# Side-chain replacements in a nanobody against a MarR family regulator

The target was a MarR family DNA-binding transcriptional regulator from Alphaproteobacteria.

Target sequence: MSRGELMGALNRAMRDASGQGVLYSQAVAERLGINSTDLECLDVIVMRGPVAAGELARATGLTTGAITGVIDRLDRAGLARREHDPADRRKVMVRALPAIERRVAPLFKPMEQAALSALSPYDDKELALLLDFFVRAHEAAVAAMATLRAEPATSRTGKAGRAKSGAAKGDS

Starting nanobody, numbered sequentially: QVQLQESGGGLVQPGGSLRLSCAASGTDSKPIVDGWYRQAPGKERELVASIRRFMILIYAESVEGRFTISRDNVKNTLYLQMNSLKPEDTAMYYCRDNKTNSWGQGTQVTVSS

In silico complex, binder last:
């Protein structure tokens, strides 16, 4: 296999694995009767809770209105609930319910075990190489996102037609 | 900046128990400290126990059933309850902050007959 063929095959495999991870999380959310955004928020609540609704909005990048809907759906599903802060009864806190360990963790454990099993054929040198690659890939993706956000929206659409119309000519 | 302080190690006889604590401090945000590691003399550092996504608990085979990991999010403290200790558990025990990839100084556990 040529270098170009190998690099292309590696890129396809990485995209397939990432896509399958997304599909797995979507399937778990469906089994729980919630959506993928709700599941992402639930992870934050479990890891950081009890957490203020405003802090949850900041951590997830969602609006306060969207967070309200998320909490309502999680409560309805029996996975999280609102509580008043004992120190400030006007402050709403969100916490995960004990059912998480029985209802959610088992759904992700097969994927965790499958990932560990997939790594088992590799020796330490090979694992270190894989780690180096995934760290570099993550950094590259972060940089690519920054580049995309820095591009002006109008420059990406091209200039055909707009420069030749009379609207932009110095008729100011 | 996150600061990590392990404590609770000591000298104990085989069959004894210890409870390790890892207190995280130094920021207004809650750091993510989710694993205990150990390093015996002449060996590489290894994972002992960790709390994964959604409270999935992972243990090294050699400690499963004897050690219990837990976390108090209010106190920002990670715990390791170690029961039925064996001489093979003798090591320096560390916690790690995943955000900064920083280690604490460690706490020594020595199990001696």
């Amino acid at each position: 296999m040529s270098r170009g063929e190998l690099m292309g095959a590696l890129n396809r495999a990485m995209r397939d694995a990432s896509g399958q991870g997304v599909l797995y999380s979507q399937a778990v959310a469906e089994r729980l009767g919630i959506n993928s955004t709700d599941l992402e928020c639930l992870d934050v609540i479990v890891m950081r809770g009890p957490v203020a609704a405003g802090e949850l909005a900041r951590a997830t990048g969602l609006t306060t209105g969207a967070i309200t809907g998320v909490i309502d759906r999680l409560d309805r599903a029996g996975l999280a609930r609102r509580e008043h802060d004992p120190a400030d009864r006007r402050k709403v806190m969100v916490r995960a319910l004990p059912a998480i360990e029985r209802r959610v963790a088992p759904l992700f454990k097969p994927m965790e075990q499958a990932a560990l099993s997939a790594l088992s054929p590799y020796d330490d040198k090979e694992l270190a190489l894989l780690l180096d690659f995934f760290v570099r890939a993550h950094e590259a993706a972060v940089a690519a996102m920054a580049t995309l956000r820095a591009e002006p929206a109008t420059s990406r659409t091209g200039k055909a037609g707009r420069a030749k119309s009379g609207a932009a000519k110095g008729d100011s | 900046q996150v600061q990590l302080q392990e404590s609770g190690g000591g000298l104990v006889q085989p069959g004894g128990s210890l409870r390790l604590s890892c207190a995280a401090s130094g920021t207004d945000s809650k750091p993510i400290v989710d694993g205990w590691y150990r390093q015996a003399p002449g060996k590489e550092r290894e994972l002992v126990a960790s709390i994964r996504r959604f409270m999935i608990l992972i243990y090294a085979e050699s400690v499963e059933g004897r050690f219990t990991i837990s976390r108090d999010n209010v106190k920002n403290t990670l715990y390791l309850q170690m029961n039925s200790l064996k001489p093979e558990d003798t090591a320096m025990y560390y916690c790690r902050d995943n955000k900064t990839n920083s280690w604490g100084q460690g706490t020594q556990v020595t199990v001696s007959s």

All structures and effects described here were computational predictions and may not reflect real binding.

## Variant 1

Ile32Gly altered a CDR1 residue touching target Met47. In CDR2, Phe54Thr removed a ring lying against target Leu39, Leu42, Asp43, Ile100, Val104 and Phe108, and Ile56Ser changed a neighbour of target Ala105 and Phe108. In predicted binding, this was a large step backward from the starting design. No reliable pose emerged, plausibly because the smaller residues left hydrophobic surface uncovered.

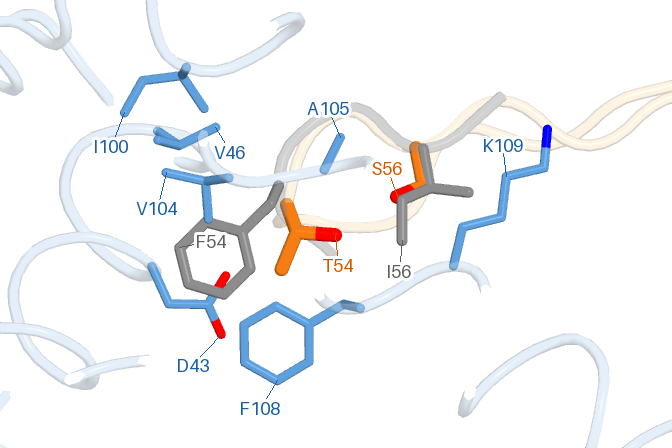
Phe54Thr and Ile56Ser overlaid on the earlier pose near target Val104 and Phe108, with old side chains gray, new ones orange and target residues blue. In every panel, a dashed line is a polar contact in that particular model; the text follows the consensus of the predictions, so the two can differ.

## Variant 2

Pro31Ser changed a CDR1 residue without lasting contacts. Met55Tyr and Ile56Val changed CDR2 residues touching target Val46 and target Ala105 and Phe108, respectively. Against the starting design, the replacements raised predicted affinity and were carried forward. Ser31 remained unengaged, Tyr55 met target Glu101, and Val56 added target Lys109 and Glu112 to its predecessor's contacts. This broader coverage may have helped.

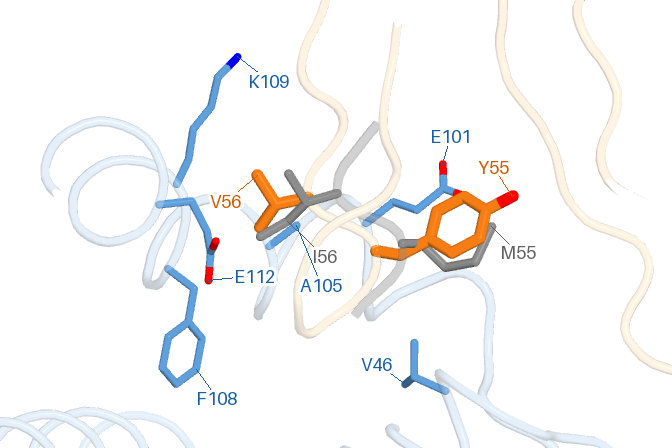
Ile56Val and Met55Tyr near target Val46, Glu101 and Phe108.

## Variant 3

Phe54Ser and Val56Thr altered the residues covering target Leu39, Leu42, Val104, Ala105 and Phe108. As a result, much predicted affinity was lost. The complex could not be placed confidently, suggesting that hydroxyl groups were poor substitutes on this nonpolar surface.

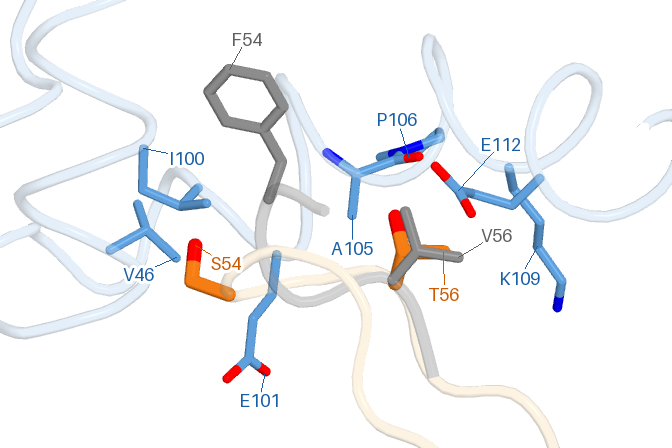
Phe54Ser and Val56Thr overlaid on the earlier pose near target Ile100 and Ala105.

## Variant 4

Arg53Phe removed a CDR2 salt bridge to target Asp43, Phe54Met changed the ring beside target Leu42, and Tyr55Arg altered a neighbour of target Glu101. In modelled binding, this fell far behind the running best. No dependable pose was found; losing both the charge pair and the ring's shape was a possible cause.

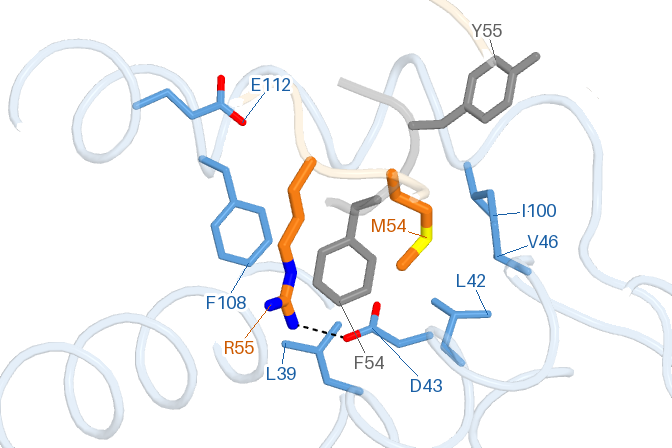
Phe54Met and Tyr55Arg near target Leu42, Asp43 and Val46.

## Variant 5

Ile32Pro altered the contact with target Met47, Leu57Lys a CDR2 residue grazing target Lys109, and Asn101Gln an unengaged CDR3 residue. Relative to the running best, the replacements raised predicted affinity and were retained. Lys57 formed a salt bridge with target Glu101, while Pro32 and Gln101 made no steady contacts. Ser31 gained a hydrogen bond to the target's Met47 backbone, and Phe54 regained target Ile100. The charge pair probably contributed, although it was not tested alone.

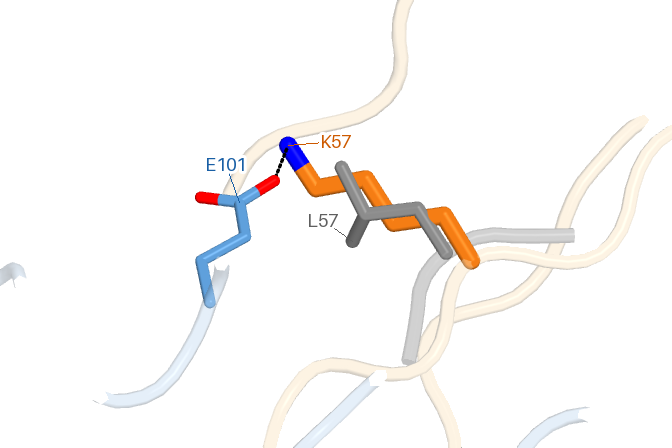
Leu57Lys beside target Glu101.

## Variant 6

Arg52Lys changed a CDR2 residue touching target Glu112, and Tyr55His one touching target Val46. Arg53Lys altered a side chain bonded to target Ser25, Glu40 and Asp43 and resting on Phe108. As a result, predicted affinity was lost. Lys52 and His55 kept the earlier contacts, with His55 adding target Glu101, but Lys53 held only target Asp43, and Ser31 lost its hydrogen bond. Lysine's single amine apparently could not reproduce the network of arginine's broad guanidinium group.

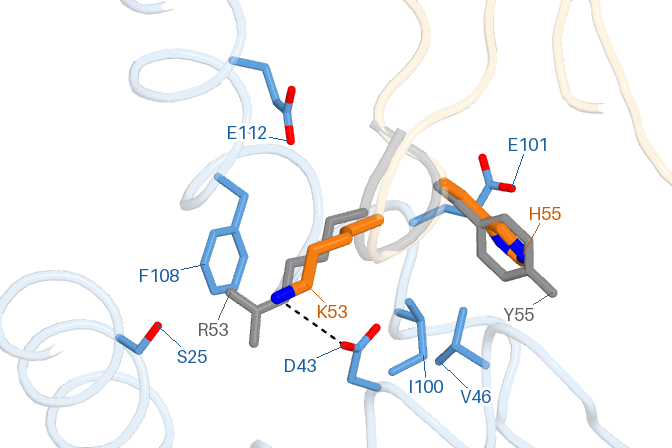
Arg53Lys and Tyr55His near target Ser25, Asp43 and Val46.

## Variant 7

Arg52Glu reversed the charge beside target Glu112, and Phe54Tyr added a hydroxyl to the ring among the target's hydrophobic residues. In predicted binding, this was a major step backward from the running best. Glu52 faced a like charge. Tyr54 hydrogen-bonded to the target's Leu39 backbone but lost target Val46 and Ile100. Repulsion, poorer ring seating or both could have been responsible.

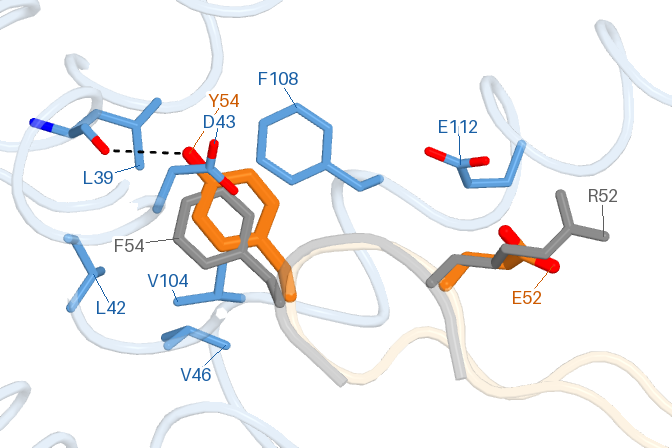
Phe54Tyr and Arg52Glu near target Leu39, Phe108 and Glu112.

## Variant 8

Ser31Leu altered the residue hydrogen-bonded to the target's Met47 backbone, and Tyr55Leu the ring against target Val46. With the running best as the baseline, predicted affinity stayed about level, and neither replacement was kept. Leu31 made no lasting contact, but framework Asn73 picked up a bond to the same backbone. Leu55 still touched target Val46, suggesting that an aliphatic side chain could serve there.

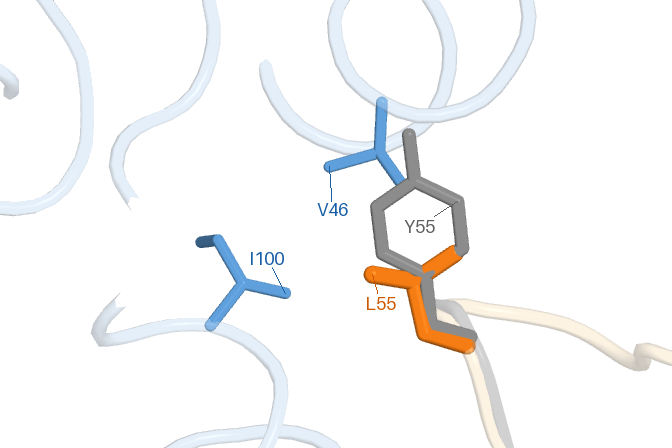
Tyr55Leu near target Val46 and Ile100.

## Variant 9

Arg52Gly removed the side chain against target Glu112, Tyr55Leu changed the neighbour of target Val46, and Gln101Gly altered an unengaged CDR3 position. As a result, computed affinity declined. Gly52 only brushed target Met47, Leu55 touched target Val46 and Ile100, and Gly101 remained unengaged. Since Leu55 had been tolerated in variant 8, losing Arg52 was the likelier cause.

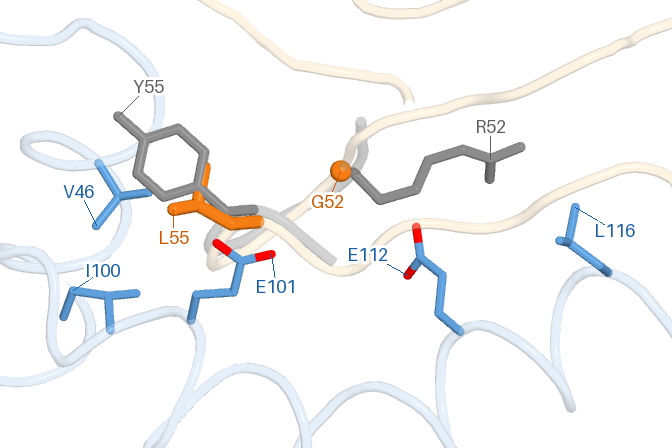
Tyr55Leu and Arg52Gly near target Val46, Ile100 and Glu112.

## Variant 10

Arg53Tyr changed the partner of target Ser25, Glu40 and Asp43, and Tyr55Trp enlarged the ring against target Val46. In predicted binding, this was far below the running best. Tyr53 retained only target Phe108, whereas Trp55 reached target Val46, Ala96 and Ile100. The added hydrophobic contact apparently could not offset the missing salt bridges.

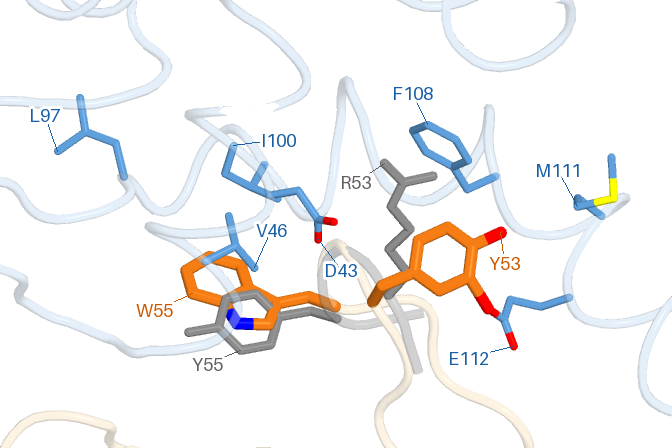
Tyr55Trp and Arg53Tyr near target Asp43, Val46 and Phe108.

## Variant 11

Ser29Leu and Val33Pro changed CDR1 residues that had no steady target contacts. Against the running best, they raised predicted affinity and were carried forward. Neither new residue engaged the target. Framework Arg71 gained a hydrogen bond to the target's Val46 backbone, but Ser31 lost its bond and Lys30 approached the like charge of target Arg48. These contacts did not clearly explain the gain; proline may have stiffened the loop.

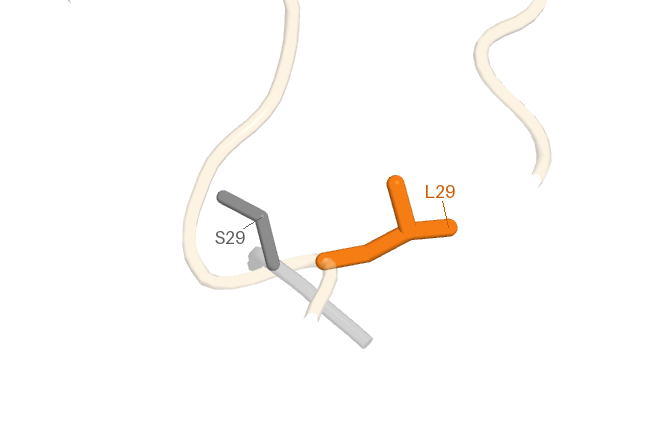
Ser29Leu, with no target residue close enough to be drawn.

## Variant 12

Arg52Tyr removed what was now a salt bridge to target Glu112, while Phe54Tyr and Val56Phe enlarged the residues against target Phe108. As a result, predicted affinity dropped sharply. No credible pose remained, perhaps because crowding compounded the lost charge pair.

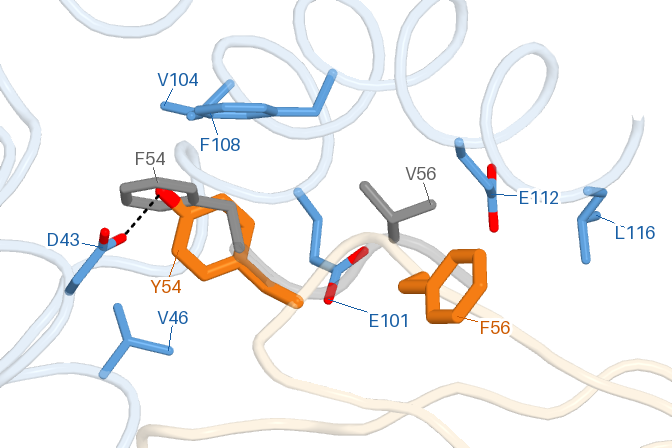
Phe54Tyr and Val56Phe near target Val104, Phe108 and Glu112.

## Variant 13

Arg52Thr altered the partner of target Glu112, Phe54Gly removed the ring beside target Leu42 and Val104, and Tyr55His changed a residue touching target Val46, Ile100 and Glu101. In expected binding, this was a large retreat from the running best. The pose was unresolved, and glycine had presumably left the hydrophobic site empty.

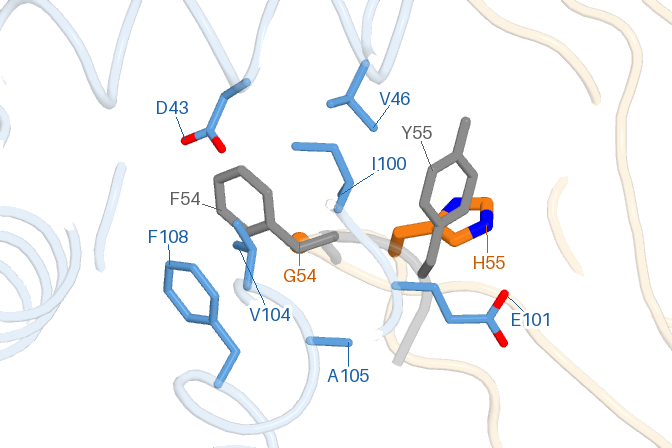
Phe54Gly and Tyr55His near target Val46, Ile100 and Val104.

## Variant 14

Val56Gln changed the residue against target Ala105 and Phe108, Lys57Trp removed the salt bridge to target Glu101, and Ile58Gln altered a CDR2 residue grazing target Glu112 and Leu116. Relative to the running best, predicted affinity was greatly lowered. No trustworthy pose was obtained, possibly reflecting the loss of both nonpolar contact and charge pairing.

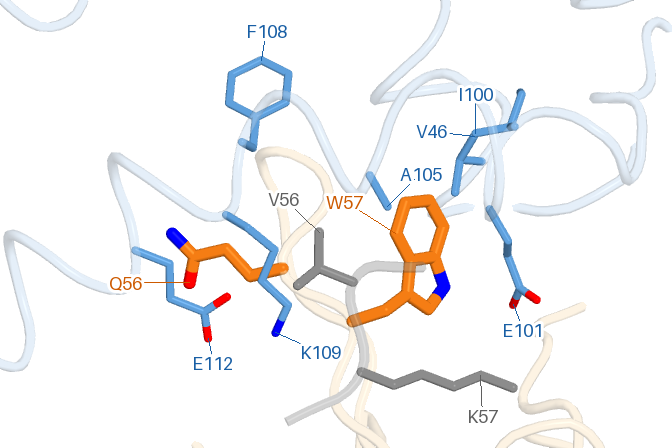
Lys57Trp and Val56Gln near target Glu101, Ala105 and Phe108.

## Variant 15

Phe54Ile and Val56Glu altered the residues against target Phe108, and Lys57Asn neutralized the partner of target Glu101. As a result, modelled affinity fell steeply. The binder could not be positioned reliably. Glu56 may have been repelled by target Glu112, and isoleucine probably lacked the ring's reach.

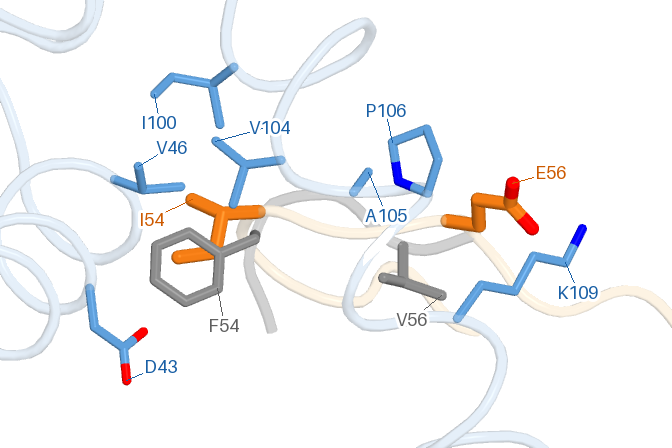
Phe54Ile and Val56Glu overlaid on the earlier pose near target Val104, Ala105 and Lys109.

## Variant 16

Arg52His and Arg53His changed the partners of target Glu112, Glu40 and Asp43, and Phe54Val shortened the residue beside target Leu42. In predicted binding, this was a severe setback from the running best. No convincing pose emerged. Histidine, shorter and mostly neutral, was unlikely to sustain the salt bridges, or valine to fill the ring's site.

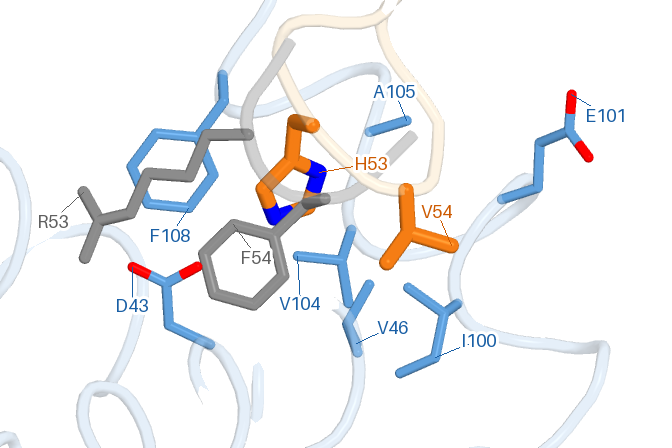
Phe54Val and Arg53His overlaid on the earlier pose near target Asp43, Val104 and Phe108.

## Variant 17

Pro32Ile changed a residue skimming target Met47, Arg52Leu the partner of target Glu112, and Tyr55Gly the ring against target Val46, Ile100 and Glu101. With the running best as the baseline, predicted affinity was lowered. Ile32 was unengaged, Gly55 made only glancing contacts, and Leu52 touched target Glu112 without pairing charges. Arg53 bridged to that glutamate instead of target Glu40. Stretching one arginine across the acidic sites, with less hydrophobic cover, probably weakened the fit.

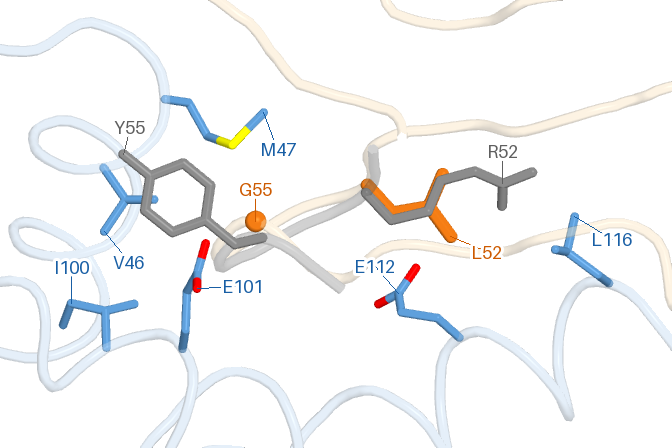
Tyr55Gly and Arg52Leu near target Val46, Ile100 and Glu112.

## What the predictions favored

Variant 11 was the best overall, carrying Ser29Leu, Pro31Ser, Ile32Pro, Val33Pro, Met55Tyr, Ile56Val, Leu57Lys and Asn101Gln. Its predicted binding far exceeded that of the starting design, although the interface was modelled with only moderate confidence.

Final sequence: QVQLQESGGGLVQPGGSLRLSCAASGTDLKSPPDGWYRQAPGKERELVASIRRFYVKIYAESVEGRFTISRDNVKNTLYLQMNSLKPEDTAMYYCRDNKTQSWGQGTQVTVSS

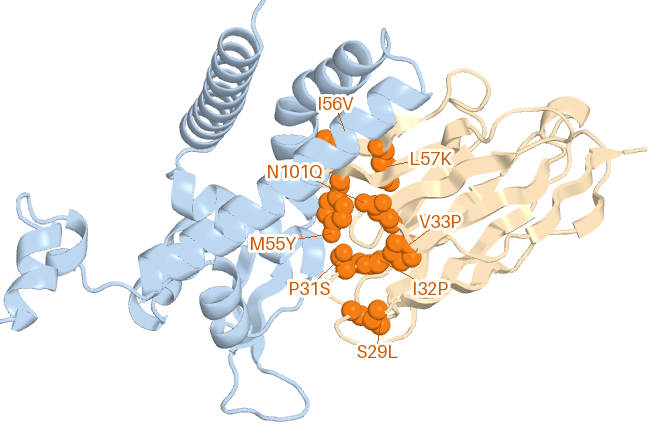
The final complex, with the target pale blue, the binder pale orange and side chains differing from the start as orange spheres.

CDR2 carried most of the interface, supported by framework Arg71 and Asn73 bonding to the target backbone around Val46. The predictions favored Phe54 on the helical surface formed by target Leu39, Leu42, Val46, Ile100, Val104 and Phe108. Beside it, they favored tyrosine or leucine at binder position 55 and a compact hydrophobic residue such as valine at 56. Positive side chains suited the surrounding acids: Arg52 for target Glu112, Arg53 for target Glu40 and Asp43, and Lys57 for target Glu101.

Although no replacement was tested alone, the predictions argued against replacing Phe54 or either CDR2 arginine, placing polar or bulky residues at binder position 56, and presenting negative charge to target Glu112.